User: The target is a bacterial NifU family protein. What sort of site does it offer a nanobody?

Model: The modelled site is a largely helical surface, where tyrosines and other hydrophobic side chains lie among charged and polar ones. All structures and outcomes discussed here are computed predictions, not laboratory measurements.

User: Here is the target sequence: MGIFDPIRKQQEQASSSDASPQEQSTGSPVDTAIFAKVEPLIAQIRPYIQADGGDIELVRVENRVVYVRLQGACVGCPSSIYTLKMGVEARIVEMVPEVVSVEMI

And here is the starting nanobody: QVQLVETGGGLVQPGGSLRLSCTASGFISRIGFMNWVRQAPGKGLEWLSGIDGLGTEIYYADSVKGRFTISRDNAKNTLYLQMNSLQPDDTAVYFCAKVFGFLDEEELKRLDFDYWGQGTQVTVSS

The predicted pose of the binder on its target:
């Protein structure tokens, strides 16, 4: 275990009220807007995860938490899940600061 | 969980070449950037180069552009730094480091990377 700098990029949460109907969001206008912003980011992330032997699906956004599903044999290992969550979350939160976290389901 | 281990450092004469390697122990995602950073005696950290997990985005600091080449071998889970035309002021401890986010100007000033290796010493002297 190396000595890691514990400073992670944490984005201050900013929110605005936008309405965007999304069938896979949980219905709040904020969550619907987040879903729309995150969807193209997930598409940009997919090639990196596919190169790791897996895949990723955006499932829903609820209370400003983005829920994704990871697929693939090797990406299902517990340590791989945590590392992938960190990478996906870092990219999403950097571009969509109103996201609180990214969770794997 | 992930450990980064640098190898290939040593003593080299001015004008010489050296190739550093960095091997990750355990799963390291292709999301983000692998980087080389150095610290000369009595100085702060200096970012040198970064490469994304697909090998499609490669960046160099002006101080090493044209002399150093970053590359990766994903089958061996290994990052490389080929260093040519070495001079005494290249003497430093060289680290590999991983960041999940983007390499932008603010990130390169802060060097707030998610994982760091332990470093390997490079000494350029006659």
């Amino acid at each position: 275990m190396g000595i890691f700098d514990p400073i992670r990029k944490q984005q201050e949460q900013a929110s605005s009220s936008d309405a965007s109907p999304q069938e896979q969001s949980t219905g709040s206008p904020v969550d619907t807007a987040i879903f729309a912003k995150v969807e193209p980011l997930i598409a940009q992330i997919r090639p990196y995860i596919q190169a790791d032997g897996g895949d990723i699906e955006l499932v829903r956004v609820e209370n400003r938490v983005v829920y994704v599903r990871l697929q693939g044999a090797c990406v299902g290992c517990p340590s791989s899940i945590y590392t992938l969550k960190m990478g996906v979350e870092a990219r999403i939160v950097e571009m969509v600061p109103e996201v609180v976290s990214v969770e794997m389901i | 969980q992930v450990q980064l281990v640098e190898t290939g450092g040593g003593l080299v004469q001015p004008g010489g070449s050296l190739r550093l390697s960095c091997t990750a122990s355990g799963f390291i995602s292709r999301i983000g950037f692998m980087n080389w950073v150095r610290q000369a005696p009595g100085k702060g950290l200096e970012w040198l180069s970064g490469i994304d997990g697909l090998g499609t985005e490669i960046y160099y600091a002006d101080s090493v552009k044209g002399r150093f080449t970053i590359s990766r071998d994903n089958a061996k889970n290994t990052l490389y730094l080929q260093m040519n035309s070495l001079q005494p002021d290249d003497t430093a401890v060289y680290f590999c480091a991983k960041v999940f986010g983007f390499l932008d100007e603010e990130e390169l000033k802060r060097l707030d990377f998610d994982y760091w290796g332990q470093g390997t010493q490079v000494t350029v002297s006659s």

How do the two meet?

Model: In the nanobody's CDR1 loop, F27, S29 and R30 gather around target D52, while I31 lies against target I45, I49, G87 and R91. In CDR2, the nanobody's own D52 and L54 meet target Y48. In CDR3, F100 and F102 cover a stretch from target T83 to M95. Numbering is sequential along each chain, with no antibody scheme. Each step makes swaps in the working design, meaning the best nanobody so far.

User: The first step combines R30S, I31L and G101R. What happens?

Model: Computed binding goes up, and this becomes the working design. S30 gives up the arginine's salt bridge to target D52, but keeps the backbone hydrogen bond and adds one from its hydroxyl. L31 trades target I45 and R91 for Y48 and T83, and R101 rests on target A90, which glycine only grazed. The pose also shifts, bringing nanobody F100 against target Y82, so no single swap can claim the gain.

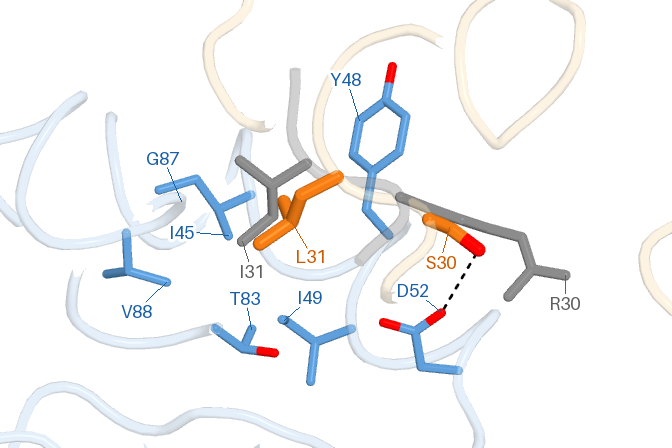
I31L and R30S near target I45, Y48, I49, D52 and T83, with old side chains gray, new ones orange and target residues blue. Throughout, dashed lines are the polar contacts of just the one model drawn; the discussion ignores those that don't recur across predictions.

User: What about D52F with Y115F?

Model: Computed binding drops sharply, and the nanobody can no longer be placed reliably. Its D52 had been hydrogen-bonded to target Y48, which phenylalanine cannot reproduce. Y115, lying against target Y82, loses its hydroxyl. The missing hydrogen bond is a plausible cause, but the two effects are not separated.

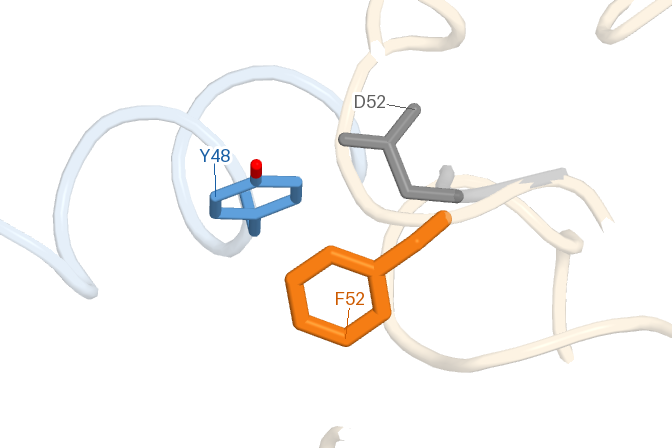
D52F overlaid on the earlier pose, beside target Y48.

User: How do S29Y, F102L and D114L fare together?

Model: They send computed binding far down, leaving no dependable complex. In the working design, S29 hydrogen-bonds to target D52 and touches T83, F102 leans on target Y48, and D114 only brushes target Y82 and M86. This step alone cannot say which change does the harm.

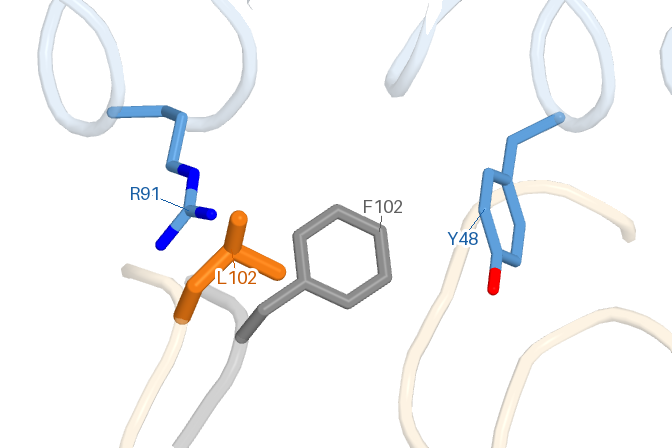
F102L superimposed on the earlier pose, with target Y48 and R91.

User: And L31I, D114N and Y115D?

Model: Computed binding falls steeply, with no trustworthy pose. L31 had been nestled among target Y48, I49, T83 and G87, and isoleucine, branching nearer the backbone, may fit there differently. Y115D also puts a short, charged group where a ring met target Y82. Either could matter, and so could D114N.

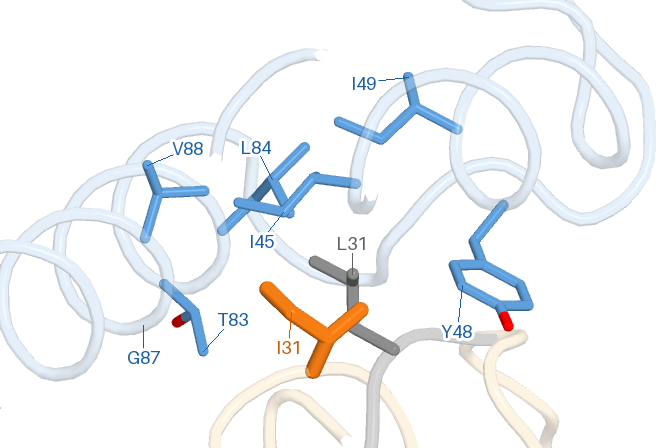
L31I among target I45, Y48, I49, T83 and G87.

User: What does L103G do alone?

Model: Computed binding stays about level, so the working design is unchanged. Neither leucine nor glycine at this CDR3 position keeps a lasting contact with the target, which suggests the side chain is dispensable. Nanobody L31 loses touch with target I49 at no evident cost.

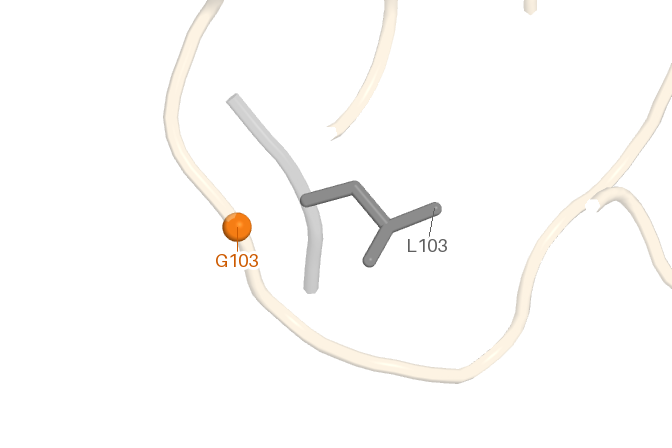
L103G in CDR3, with no target residue near enough to draw.

User: Next come F27M, L31G and D114I. What is the result?

Model: A large fall in computed binding, and the placement becomes uncertain. F27 had set its ring against target D52, C74 and S79, and glycine at 31 removes a hydrophobic side chain from the middle of the site. Lost CDR1 packing is a reasonable inference, although D114I may contribute.

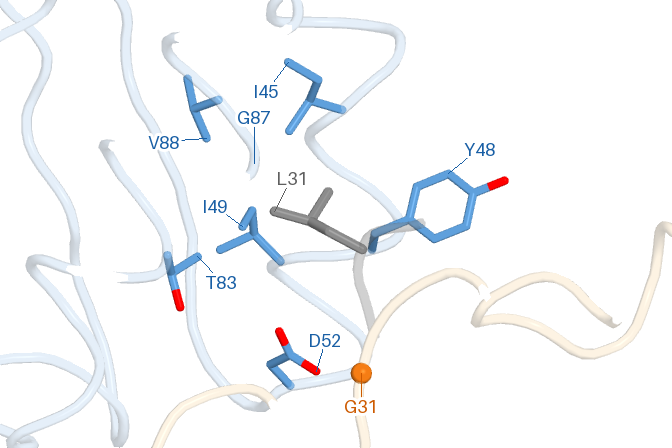
L31G on the earlier pose, facing target I45, Y48, I49, T83 and G87.

User: What follows from S29R and D52G?

Model: Computed binding goes down a long way, and no convincing pose emerges. Both swaps replace hydrogen-bonding residues: nanobody S29 had paired with target D52, and nanobody D52 with target Y48. Arginine near an aspartate might seem attractive, but a salt bridge needs room and suitable geometry as well as opposite charges.

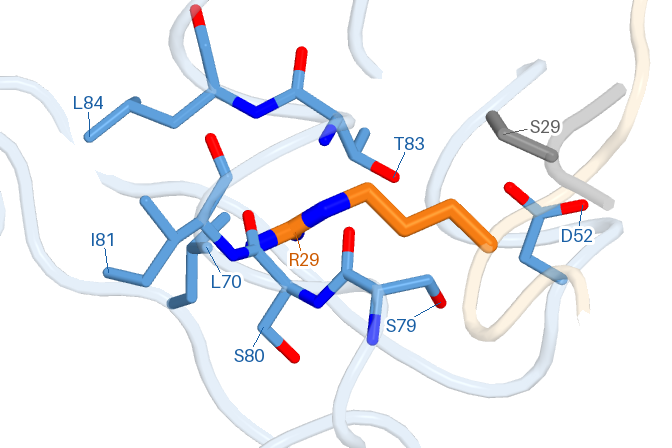
S29R overlaid on the earlier pose, near target D52, S79, S80, T83 and L84.

User: Suppose the swaps are S29G, S30T and T56K?

Model: Computed binding is much lower, with the complex unresolved. Both serines had hydrogen-bonded to target D52. Glycine has no hydroxyl, while threonine keeps one but adds a methyl group. T56K places a long, charged chain in CDR2, where threonine just skimmed target Y48. Disturbed bonding to target D52 is one possible explanation.

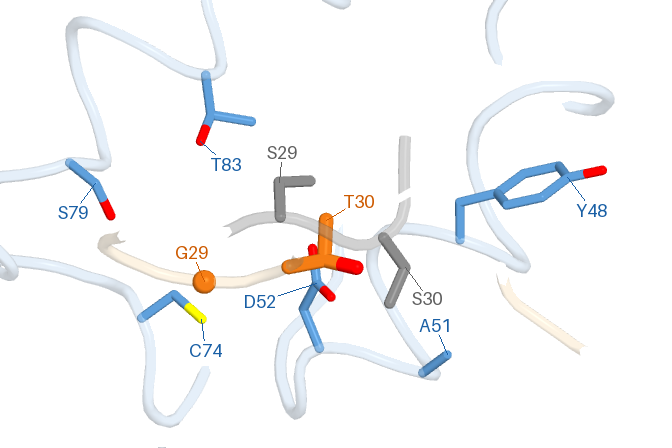
S30T and S29G on the earlier pose, with target Y48, A51, D52 and T83.

User: What about S29Y by itself?

Model: That swap alone takes computed binding far down and leaves no reliable pose. Tyrosine has a hydroxyl too, but carries it beyond a bulky ring, probably too far out to bond with target D52 from the serine's place beside T83. It could therefore account for the earlier fall with F102L and D114L.

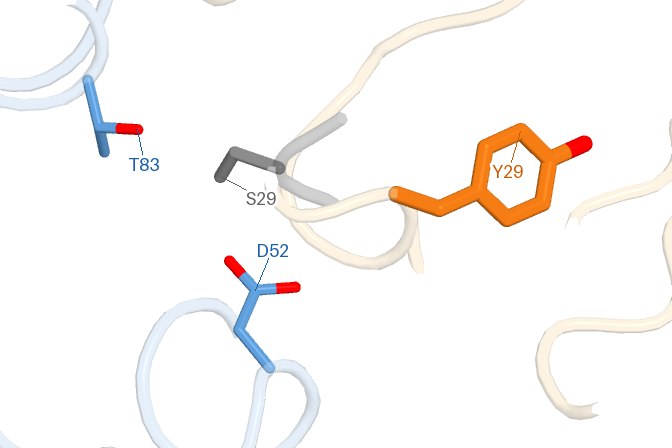
S29Y superimposed on the earlier pose, beside target D52 and T83.

User: How does F102L do when paired with L103G?

Model: Computed binding rises, and both swaps enter the working design. L102 keeps the contact with target Y48 and also reaches Q44, while G103 stays clear of the target. Nanobody S30 gains a hydrogen bond to the backbone of target Y48, and L31 exchanges target I49 for I45. Since L103G alone was neutral, leucine's fit along this helix is the likelier cause, though a flexible glycine next door may help.

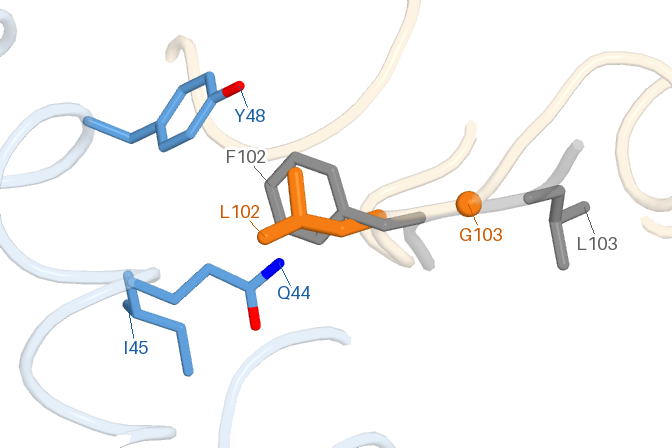
F102L and L103G, with target Q44, I45 and Y48.

User: Now L31I, G103L and D112N?

Model: Down goes computed binding, by a wide margin, and the pose is no longer credible. Of the replaced residues, only L31 had steady contacts, with target I45, Y48, T83 and G87. Both steps that restore isoleucine fare badly, which suggests shape matters here, although neither tests it alone.

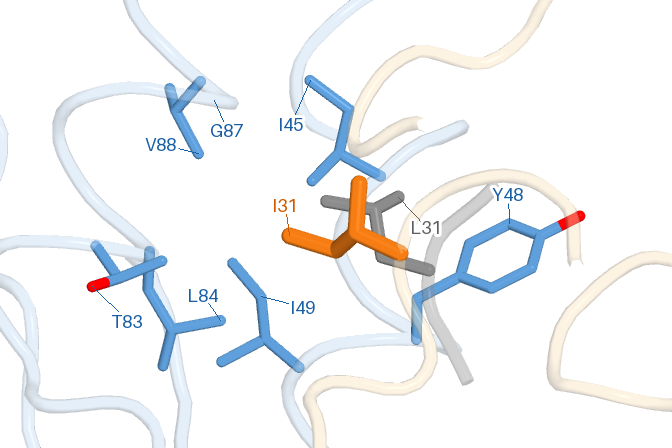
L31I surrounded by target I45, Y48, T83, G87 and V88.

User: What do G32Y and D52I give?

Model: Far lower computed binding, without a settled arrangement. Isoleucine cannot make the hydrogen bond from nanobody D52 to target Y48, and tyrosine adds bulk where G32 lay at the edge of that same ring. Every replacement of nanobody D52 accompanies a large fall, but always alongside another swap.

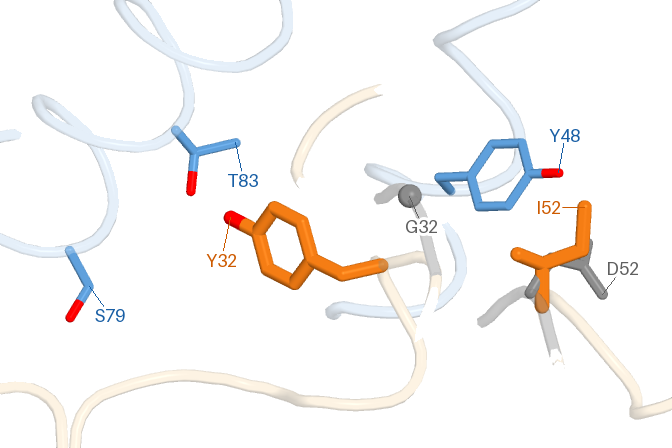
G32Y and D52I on the earlier pose, near target Y48, S79 and T83.

User: And I28T with L31F?

Model: This pair lowers computed binding greatly, and the placement is doubtful. I28 had no persistent contact, so suspicion falls on position 31. A rigid phenyl ring may be too large for the space that leucine fills between target I45, Y48, T83 and G87.

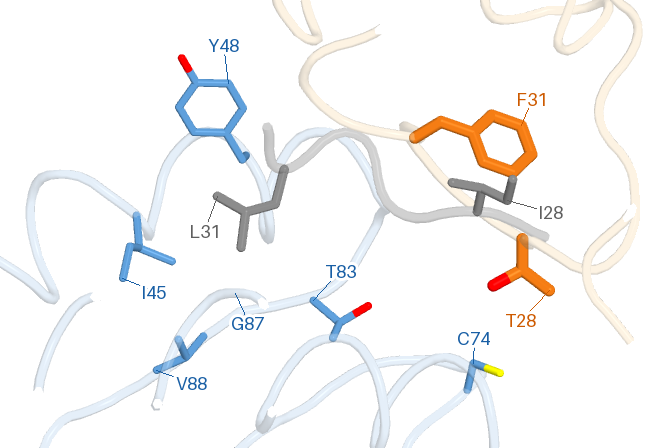
L31F and I28T overlaid on the earlier pose, with target I45, Y48, C74, T83 and G87.

User: What happens with G53K and F100R?

Model: Computed binding plunges, and no pose can be trusted. F100 had pressed against target Y82 and M86, an aromatic and hydrophobic patch that probably suits a charged arginine poorly. Lysine may also crowd CDR2, where G53 lightly touched target Y48.

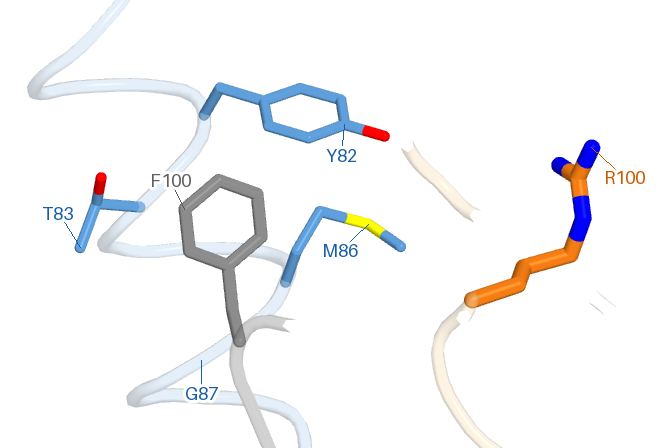
F100R on the earlier pose, facing target Y82, T83, M86 and G87.

User: And F100V alone?

Model: Here too computed binding goes far down, with no dependable pose. Valine is hydrophobic but much shorter than phenylalanine, and probably cannot span target Y82 and M86. The position seems to need the ring's reach or flat face as well as its nonpolar character.

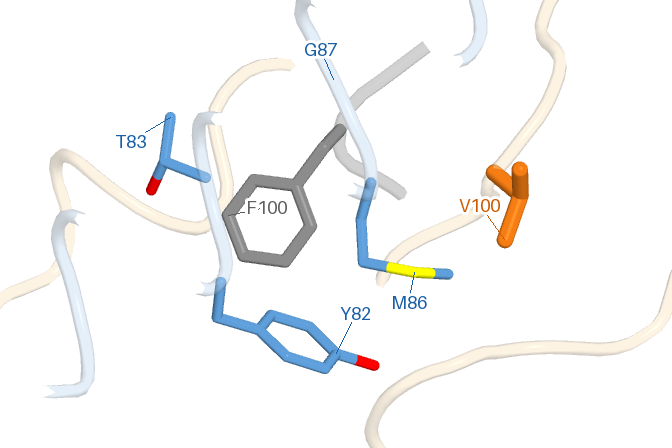
F100V superimposed on the earlier pose, by target Y82, T83, M86 and G87.

User: What does Y115G do?

Model: It cuts computed binding heavily. Removing this CDR3 ring ends its contact with target Y82. The pose shifts, and nanobody S30 loses its hydrogen bond to the backbone of target Y48. That distant change suggests Y115 helps hold the whole nanobody in position.

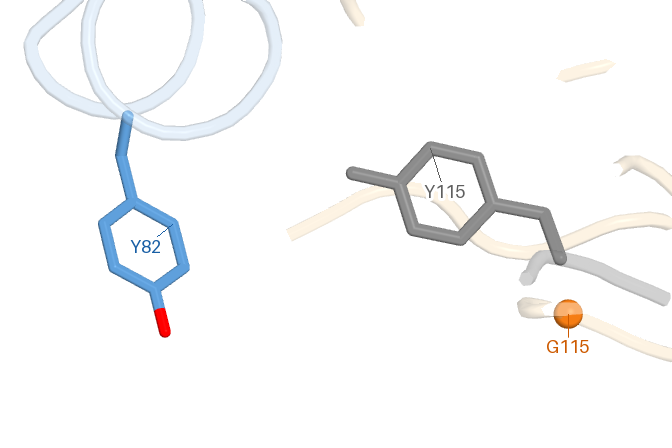
Y115G beside target Y82.

User: How about F33Y?

Model: Computed binding goes up, and the swap joins the working design. Neither residue at this CDR1 position makes steady contact with the target, though nanobody R101 now also lies against target R91. The effect may be indirect, as the contacts do not explain how the added hydroxyl helps.

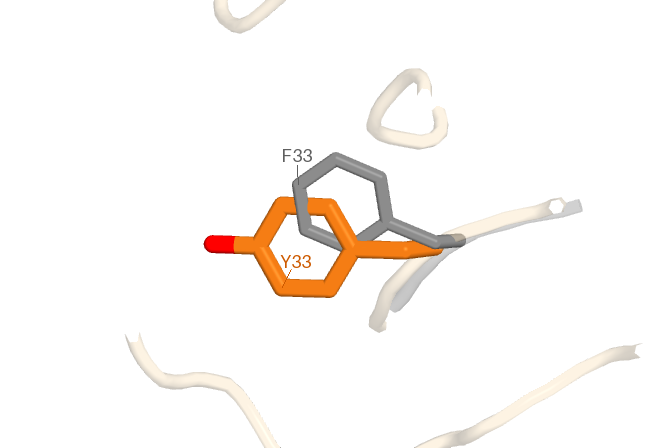
F33Y in CDR1, with no target residue close enough to show.

User: And F27Y?

Model: Computed binding falls a great deal, and the nanobody has no assured placement. F27 had rested against target D52. The only addition is a hydroxyl, which may crowd the site or be buried without a partner, but the contacts cannot settle that.

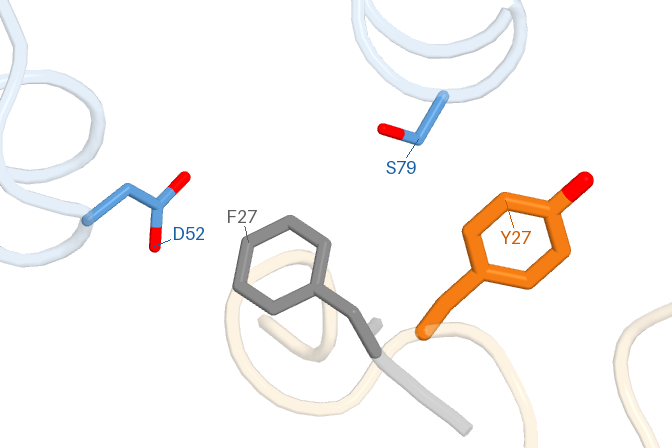
F27Y overlaid on the earlier pose, near target D52 and S79.

User: Which design comes out best overall?

Model: The one carrying R30S, I31L, F33Y, G101R, F102L and L103G. Its computed binding is far above that of the start, and its interface is predicted with confidence.

Its sequence is: QVQLVETGGGLVQPGGSLRLSCTASGFISSLGYMNWVRQAPGKGLEWLSGIDGLGTEIYYADSVKGRFTISRDNAKNTLYLQMNSLQPDDTAVYFCAKVFRLGDEEELKRLDFDYWGQGTQVTVSS

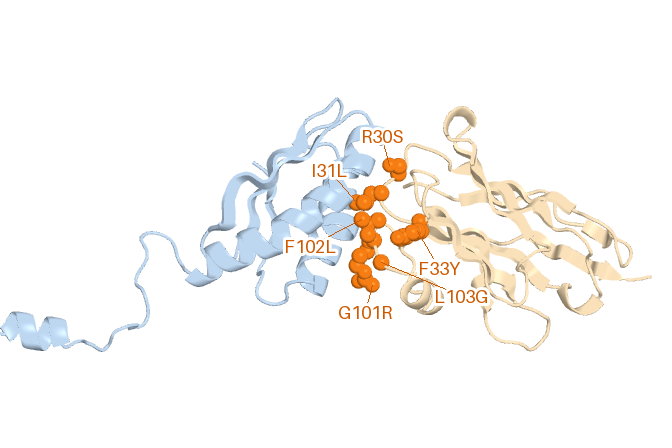
The whole final complex, with the target pale blue, the nanobody pale orange and side chains that differ from the start as orange spheres.

User: So what does this target want from a binder?

Model: The predictions favor small hydrogen-bonding residues facing target D52, as nanobody S29 and S30 are, with phenylalanine alongside at 27. They favor leucine at 31, between target I45, Y48, T83 and G87. Target Y48 is further enclosed by nanobody L54, L102 and a hydrogen-bonding D52. The preferences at 30, 31, 52 and 102 rest on combined swaps, and 54 is never varied.

Across the site, the predictions favor aromatic rings at nanobody 100 and 115 against target Y82, with F100 also covering M86. Nanobody R101 lies along target A90 and R91 and forms a salt bridge with E94 in the final model, although nanobody E107 brings a like charge near that glutamate. Away from direct contact, tyrosine is favored at 33 and glycine is tolerated at 103.

The clearest things to avoid, each enough alone to lower computed binding sharply, are tyrosine at 27 or 29, valine at 100 and glycine at 115. With less certainty, the predictions also argue against reshaping L31 or giving up the hydrogen bond from nanobody D52.